# A nanobody against halobacterial HPr: design review

The target was the phosphocarrier protein HPr from Halobacteria, a small protein that relays phosphoryl groups during sugar uptake.

Target sequence: MERIVEVVPDAGLHARPASQLVQAANRFDSEITVGRAGGGDAVGANSMLAVTGLSIEHGESVRITADGDDAEAALDELEALLTTPVEDEEEDSE

The site was a largely helical face. It included target Arg27 and Phe28, a helix presenting Ala73, Asp76, Glu77, Glu79, Ala80, Leu81 and Thr83, and a loop running from Thr84 into an acidic tail.

Starting nanobody (VHH): DVQLQASGGGSVQAGGSLRLSCVASQNLGNDWTLGWYRQVPGSQRERVALIRDEHTIYAGSVEGRFTISRDNAKNSIYLQMNNLKPEDSAVYYCRAVFGKEYWGQGTQVTVSS

A model of the two together, with the target as the first chain:
């Protein structure tokens, strides 16, 4: 199962967005990969070094693949993470 | 294990409104991905809406008409459905995800002309 997602966080797949993606991916049983939507090598979403090494920036699209019984749930969470506009500015109330 | 109980379905005329509720058996944190899905017999299940923290995603066919929300104090997820159309008729399921996924039993929504 796969999904194409445009990366919305200003930091791209670096720093906190990359860390959140890796942490979320590690909670699922599916084998999860991420790569540029236009092609090229995909990397395991469980590795911070590999994910940041893709050098994917804000506004680029990624192809996320998930293979396993929980693939749909994994792709839904990772899509929500990657499409969140700004995590540091999303405080509405206490 | 988390248990989810969905309710609020029913029959309504086109243009009407319904509010679906889904109550979880435990507190769901803001980093849980919560959602509503729907299925018409003989078709694949379709994602309707997701919420994670305060970020929401909607299917294009429901955007502007449906609103997903959550109430952490009540362990609840809601789907406000306005301007309902016959094509919105389906069994609606809530789902909660944090590494594992949990599904509600489903609640029938029937929209007639």
């Amino acid at each position: 199962m796969e999904r194409i997602v445009e990366v919305v966080p200003d930091a791209g797949l670096h720093a906190r967005p990359a860390s959140q993606l890796v942490q979320a991916a590690n909670r699922f049983d599916s084998e999860i990969t991420v790569g540029r939507a236009g092609g090229g090598d995909a990397v395991g979403a469980n590795s911070m070094l590999a994910v940041t090494g893709l050098s994917i920036e804000h506004g680029e699209s990624v192809r996320i693949t998930a293979d396993g019984d929980d693939a749909e749930a994994a792709l839904d969470e990772l899509e929500a993470l990657l499409t969140t506009p700004v995590e540091d500015e999303e405080e509405d109330s206490e | 294990d988390v248990q989810l109980q969905a309710s609020g379905g029913g029959s309504v005329q086109a243009g009407g409104s319904l509010r679906l509720s889904c109550v979880a058996s435990q507190n769901l944190g803001n980093d849980w991905t919560l959602g509503w899905y729907r299925q018409v017999p003989g078709s694949q299940r379709e994602r309707v809406a997701l919420i994670r923290d305060e970020h929401t995603i909607y299917a294009g066919s429901v955007e502007g008409r449906f609103t997903i929300s959550r109430d952490n104090a009540k362990n609840s997820i809601y789907l406000q459905m306005n301007n309902l159309k016959p094509e919105d008729s389906a069994v609606y399921y809530c789902r909660a995800v944090f590494g594992k996924e949990y599904w509600g039993q489903g609640t029938q929504v029937t929209v007639s002309s």

Residues are numbered sequentially along each chain, not by an antibody scheme. All structures and binding outcomes here were computed, and none was measured. Each step made one swap in the current lead, initially the starting nanobody.

## 1. p.Asp53Tyr

Binder Asp53, in CDR2, had no steady contact with the target. The p.Asp53Tyr variant was predicted to bind about as well as the current lead and was not kept. The tyrosine found no steady partner either. Binder Arg52 moved away from the like-charged target Arg27, with no evident benefit.

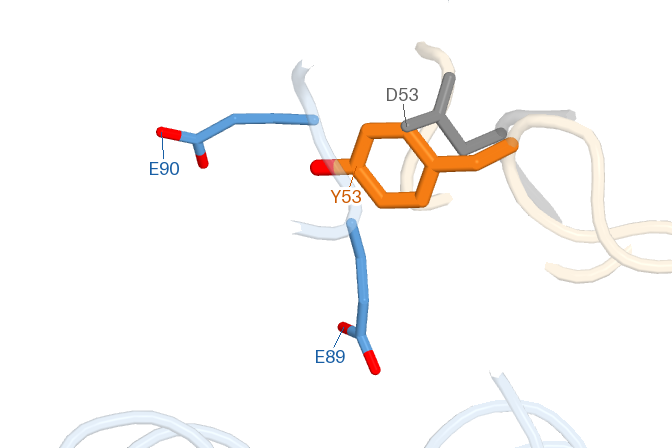
The p.Asp53Tyr swap with target Glu89 and Glu90, showing the old side chain in gray, the new one in orange and target residues in blue. In every panel, a dashed line is a polar contact in that particular model; a bond that most other predictions lack is treated as absent in the text.

## 2. p.Glu54His

Neighbouring Glu54 also lacked a steady target contact. In the model, p.Glu54His engaged the target about as strongly as the current lead did, so Glu54 stayed. Histidine made no lasting contact, which probably explained why removing the negative charge mattered little.

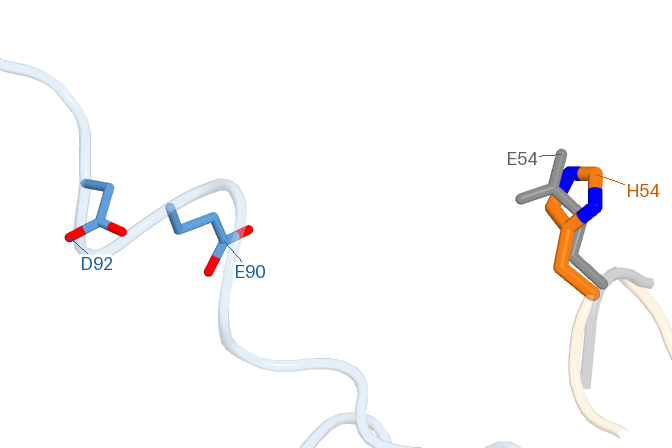
The p.Glu54His swap with target Glu90 and Asp92.

## 3. p.His55Tyr

CDR2 His55 lay against target Ala80, Thr83 and Thr84, hydrogen bonding to Thr83 through both side chain and backbone. With p.His55Tyr, predicted engagement remained steady, and the lead was unchanged. Tyrosine gave up the Thr83 bonds and rested on target Thr84 and Pro85. New contacts from binder Val97 and Gly99 to target Glu77 may have offset that loss.

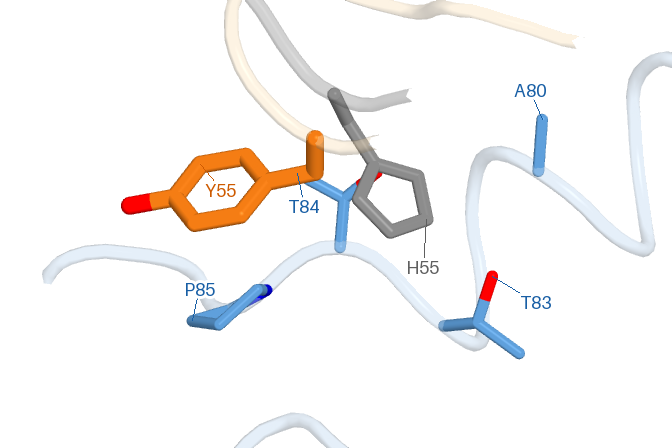
The p.His55Tyr swap with target Ala80, Thr83, Thr84 and Pro85.

## 4. p.Val97Leu

Val97, in CDR3, sat against target Phe28 and Ala73. Introducing p.Val97Leu improved predicted binding, and the variant became the current lead. Leucine kept those contacts and reached target Glu77, while the backbone of binder Gly99 hydrogen bonded to that glutamate. Similar Glu77 contacts had appeared in step 3 without a net gain, so the longer side chain may have helped mainly by filling the nonpolar patch more fully.

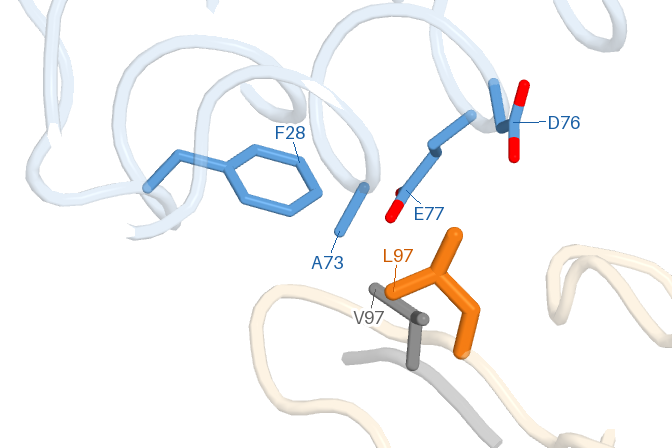
The p.Val97Leu swap with target Phe28, Ala73, Asp76 and Glu77.

## 5. p.Asp53Tyr with Leu97 present

In the new lead, binder Asp53 just grazed target Thr84. Against the target, p.Asp53Tyr was computed to perform better than the current lead, and it was carried forward. The ring settled against target Thr84 and Asp92, and binder Arg52 gained a hydrogen bond to Thr84. Tyrosine probably offered useful surface while removing a negative charge near the acidic tail. The same swap had been neutral in step 1, so its value apparently depended on the pose adopted with Leu97.

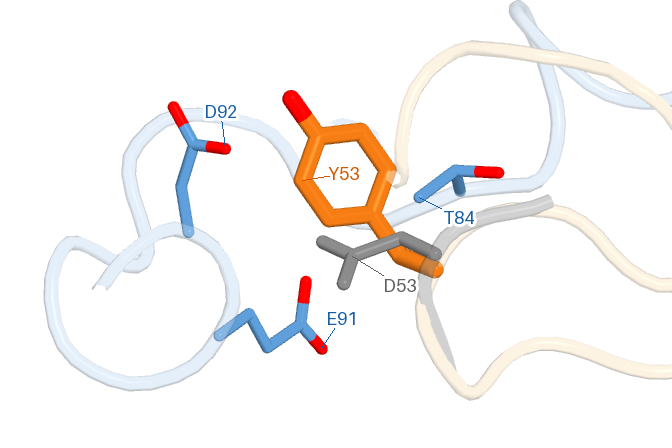
The p.Asp53Tyr swap with target Thr84, Glu91 and Asp92.

## 6. p.His55Tyr with Tyr53 and Leu97 present

Binder His55 still hydrogen bonded to target Thr83 and leaned on Thr83 and Thr84. The p.His55Tyr variant was predicted to bind far worse than the current lead and was dropped. Tyrosine again traded Thr83 for Thr84 and Pro85, and binder Ile57 lost target Ala80. The Glu77 contacts that may have compensated in step 3 were already in place, perhaps leaving nothing to offset the lost bonding.

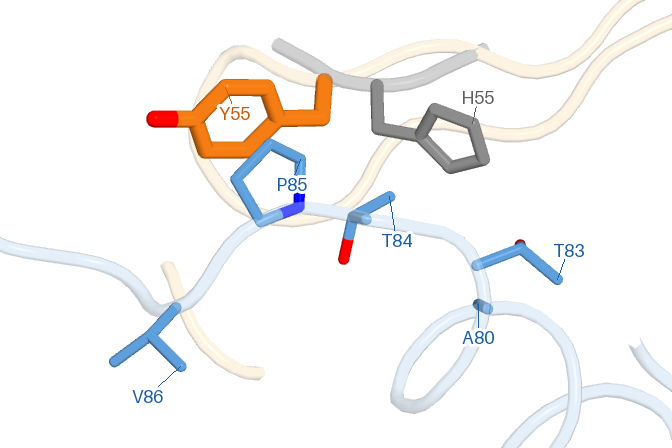
The p.His55Tyr swap with target Ala80, Thr83, Thr84, Pro85 and Val86.

## 7. p.Tyr53Thr

Binder Tyr53 rested on target Thr84 and Asp92. The modelled p.Tyr53Thr variant engaged the target less strongly than the current lead did, so tyrosine stayed. Threonine only brushed Thr84, binder Arg52 lost its bond to that residue, and binder Thr33 left target Ala80. The short side chain probably could not reach far enough, and being uncharged was evidently insufficient.

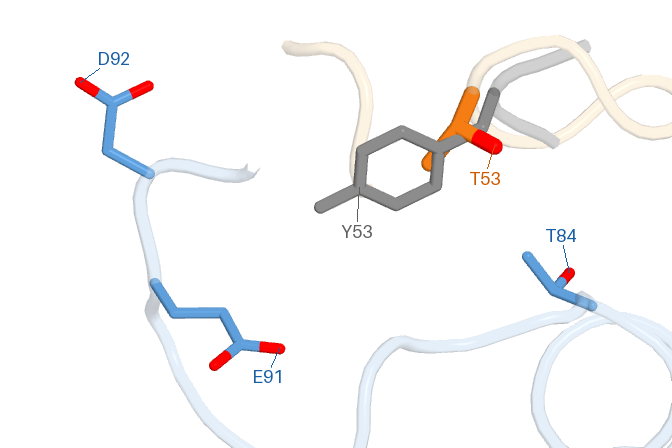
The p.Tyr53Thr swap with target Thr84, Glu91 and Asp92.

## 8. p.Leu97Lys

Binder Leu97 nestled among target Phe28, Ala73, Asp76 and Glu77. With p.Leu97Lys, predicted engagement faded sharply, and the swap was discarded. The model could not place this variant reliably. Despite the nearby acids, lysine may have been forced to bury its charge against Phe28 and Ala73.

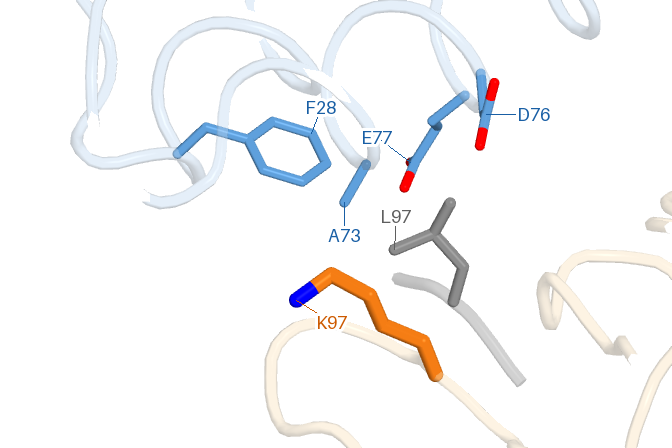
The p.Leu97Lys swap with target Phe28, Ala73, Asp76 and Glu77.

## 9. p.Ile57Phe

CDR2 Ile57 lay on target Glu79 and Ala80. Introducing p.Ile57Phe brought a large decline in predicted binding, and isoleucine was retained. The ring shifted onto Ala80 and Thr83. Binder Leu50 lost target Asp76, and binder Arg52 and Tyr53 lost their hold on Thr84, suggesting that the extra bulk displaced much of CDR2.

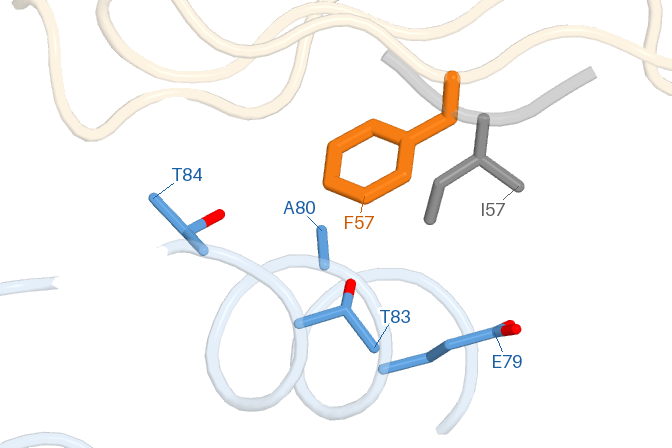
The p.Ile57Phe swap with target Glu79, Ala80, Thr83 and Thr84.

## 10. p.Phe98Trp

CDR3 Phe98 lay against target Arg27. In the prediction, p.Phe98Trp performed on par with the current lead and was not adopted. Tryptophan kept the Arg27 contact, although binder Leu97 lost target Phe28. Either ring could plausibly offer the flat face that arginine favors.

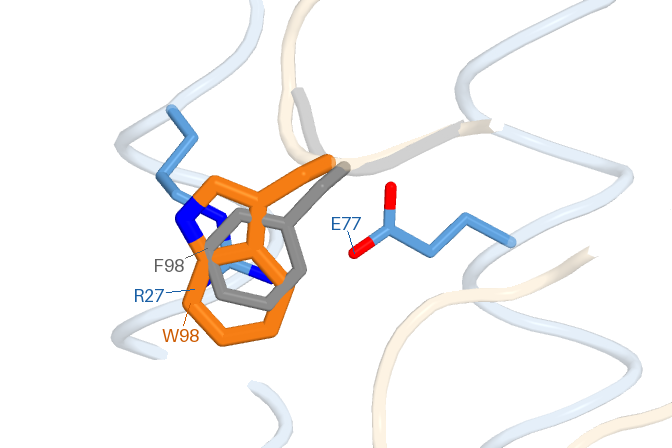
The p.Phe98Trp swap with target Arg27 and Glu77.

## 11. p.Tyr53Arg

This swap replaced the binder tyrosine touching target Thr84 and Asp92. The p.Tyr53Arg variant was expected to bind worse than the current lead and was set aside. Arginine only skimmed target Gln20 and Thr84 and formed no salt bridge with the acidic tail. Length and opposite charge apparently could not replace the ring's packing.

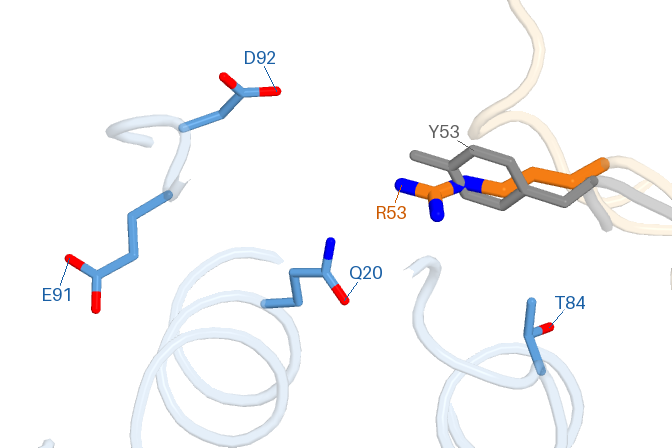
The p.Tyr53Arg swap with target Gln20, Thr84, Glu91 and Asp92.

## 12. p.Gly99Ala

CDR3 Gly99 hydrogen bonded to target Glu77 through its backbone. The p.Gly99Ala variant was computed to engage the target about as strongly as the current lead did, and glycine stayed. Alanine preserved the bond and touched target Arg27, so a methyl group seemed to fit. Further contacts, including a salt bridge from binder Arg45 to target Glu72, brought no net predicted gain.

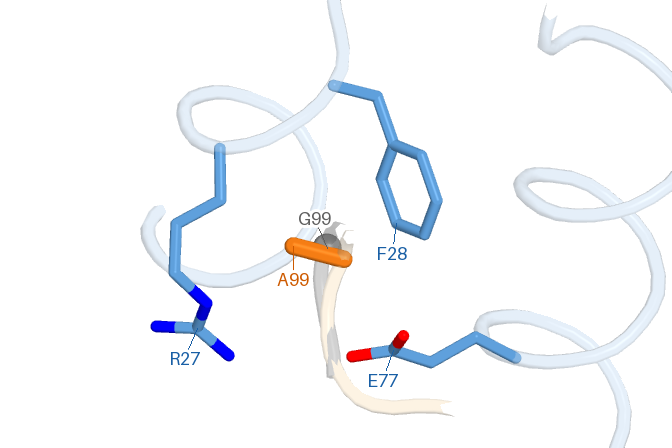
The p.Gly99Ala swap with target Arg27, Phe28 and Glu77.

## 13. p.Tyr53Pro

The binder's Tyr53, lying on target Thr84 and Asp92, was exchanged for proline. Predicted engagement fell steeply with p.Tyr53Pro, and the lead stood. Proline hardly reached Thr84. Threonine and arginine had lost the same packing at less cost, so proline's rigid backbone may also have strained CDR2.

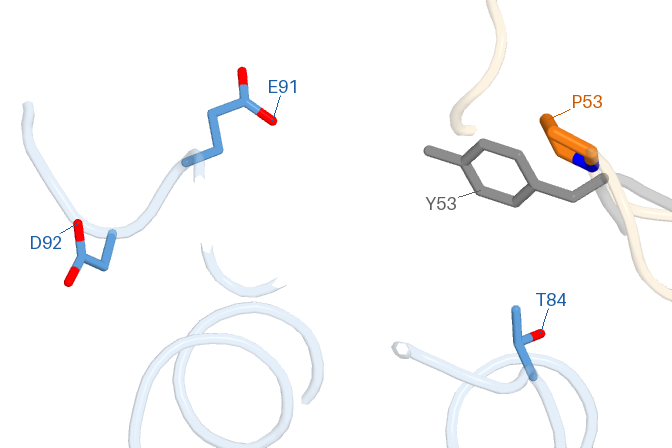
The p.Tyr53Pro swap with target Thr84, Glu91 and Asp92.

## 14. p.His55Leu

Binder His55 supplied hydrogen bonding to target Thr83 and packing against Thr83 and Thr84. Introducing p.His55Leu lowered predicted binding, so histidine remained. Leucine touched target Ala80 and Thr83, while binder Thr33 and Ile57 both lost Ala80. Its side chain cannot hydrogen bond, and nonpolar contact seemed an incomplete substitute.

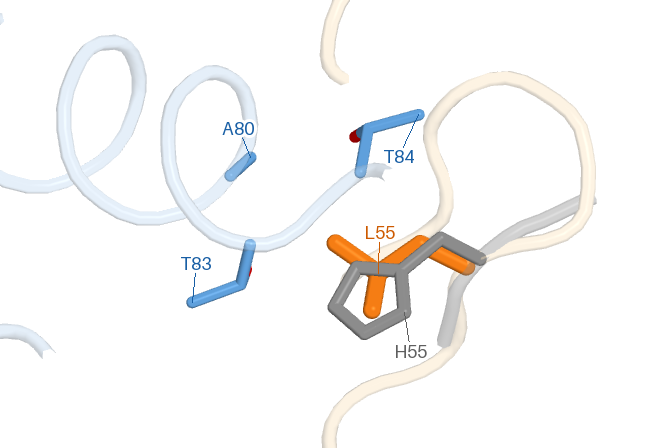
The p.His55Leu swap with target Ala80, Thr83 and Thr84.

## 15. p.Phe98Val

The ring of binder Phe98 rested on target Arg27. In the model, p.Phe98Val performed far worse than the current lead and was rejected. Valine made no steady contact, binder Leu97 lost target Phe28, and binder Gly99 lost its bond to target Glu77. Since tryptophan had been tolerated, a large ring here probably helped seat this stretch of CDR3.

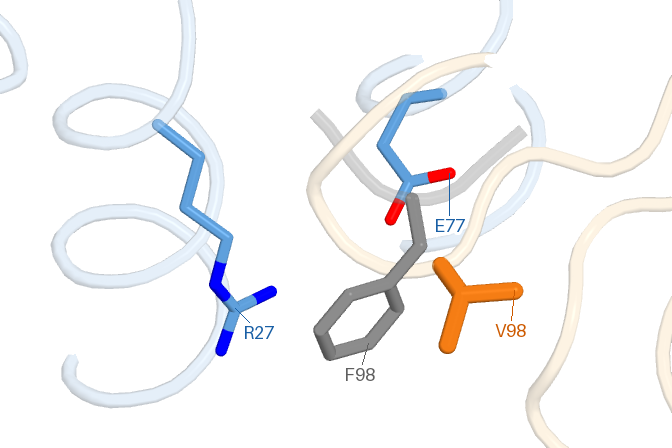
The p.Phe98Val swap with target Arg27 and Glu77.

## 16. p.Arg52Asp

CDR2 Arg52 stretched across target Ala80 and Leu81 and hydrogen bonded to Thr84. The p.Arg52Asp variant was predicted to bind far worse than the current lead and was not kept. No trustworthy arrangement of the complex emerged. Aspartate presumably lacked the reach for those contacts and brought negative charge to an already acidic surface.

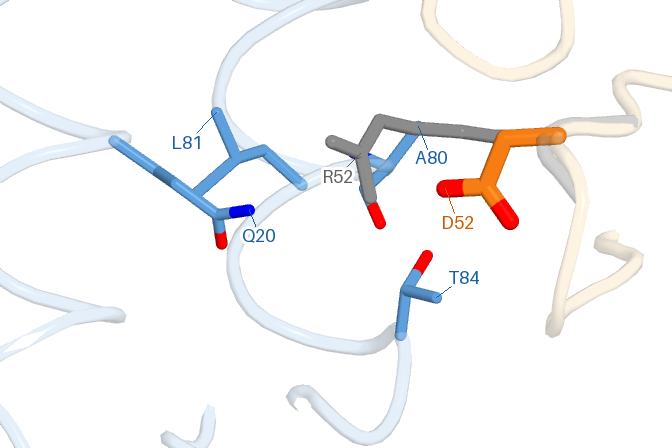
The p.Arg52Asp variant laid onto the earlier design's pose, with target Gln20, Ala80, Leu81 and Thr84.

## 17. p.Thr33Val

Thr33, in CDR1, touched target Glu77 and Ala80. The p.Thr33Val variant was modelled as engaging the target more strongly than the current lead did, and it took over as lead. Valine kept the same partners, so the contacts did not explain the gain. Binder Arg95 added packing against target Asp76, but had also done so in several weaker variants. A methyl in place of the hydroxyl may simply have been easier to bury.

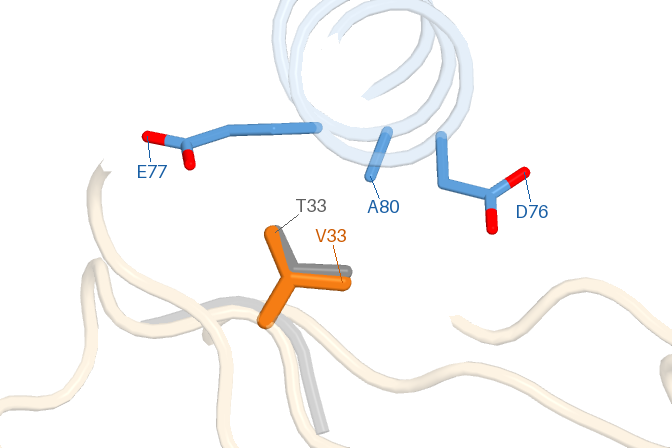
The p.Thr33Val swap with target Asp76, Glu77 and Ala80.

## 18. p.Gly99Leu

Binder Gly99 still held target Glu77 through a backbone hydrogen bond. With p.Gly99Leu, predicted engagement dropped heavily, and glycine was retained. The variant's position on the target was left uncertain. Alanine had fitted, so leucine probably exceeded the room available near target Arg27 and Glu77.

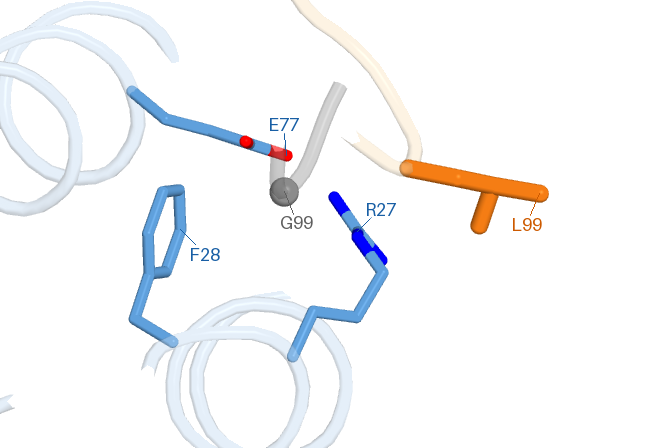
The p.Gly99Leu swap with target Arg27, Phe28 and Glu77.

## 19. p.Leu50Phe

CDR2 Leu50 sat against target Asp76. Introducing p.Leu50Phe produced a large fall in predicted binding, and the lead was unchanged. The ring moved to target Ala80, binder Tyr53 lost target Thr84, and binder His55 lost its hydrogen bonding to Thr83. As at position 57, added bulk seemed to push CDR2 out of register.

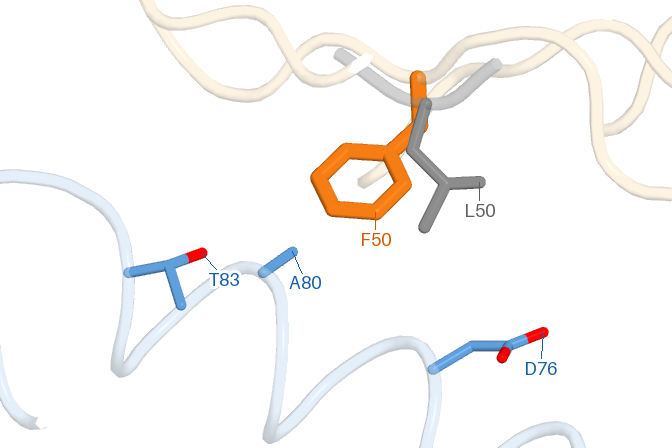
The p.Leu50Phe swap with target Asp76, Ala80 and Thr83.

## The resulting design

The best design was p.Thr33Val + p.Asp53Tyr + p.Val97Leu. It was predicted to bind far better than the starting nanobody, with a confidently modelled interface.

Final sequence: DVQLQASGGGSVQAGGSLRLSCVASQNLGNDWVLGWYRQVPGSQRERVALIRYEHTIYAGSVEGRFTISRDNAKNSIYLQMNNLKPEDSAVYYCRALFGKEYWGQGTQVTVSS

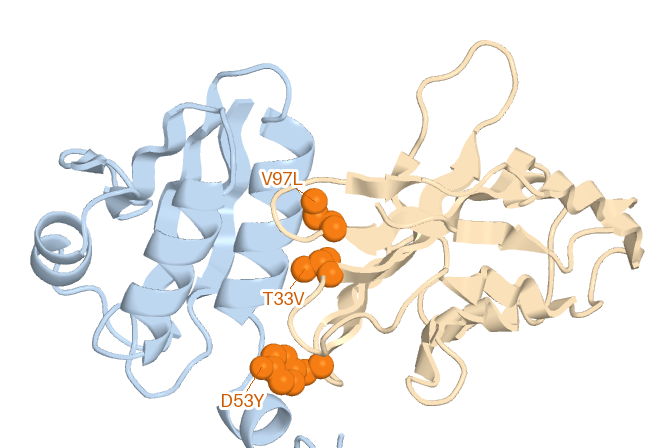
The whole final complex, with the target in pale blue, the binder in pale orange and side chains that differ from the start as orange spheres.

## What this target wants from a binder

Along the target helix, the predictions favored snug aliphatic side chains: binder Val33 on Glu77 and Ala80, Leu50 on Asp76, Ile57 on Glu79 and Ala80, and Leu97 on Phe28, Ala73 and Glu77. They favored aromatic rings on either side, with phenylalanine or tryptophan at binder position 98 against target Arg27, and binder Tyr53 against target Thr84. Tyr53's partners in the tail varied, being Asp88 and Glu89 in the final model, so those contacts were less certain.

The favored polar contacts were binder His55 to target Thr83, binder Arg52 to target Thr84 and Glu89, and the backbone of a small residue at binder position 99 to target Glu77. Binder Tyr37, Arg47 and Arg95 all bonded to target Asp76, and Arg47 also to Glu79, though no step tested them.

The predictions disfavored phenylalanine at binder positions 50 and 57, leucine at 99, valine at 98, aspartate at 52, and threonine, arginine or proline in place of Tyr53. Replacing His55 never helped. Although the target was acidic, added positive charge at 53 or 97 weakened predicted binding, and the gains all came from uncharged side chains that fitted the local surface.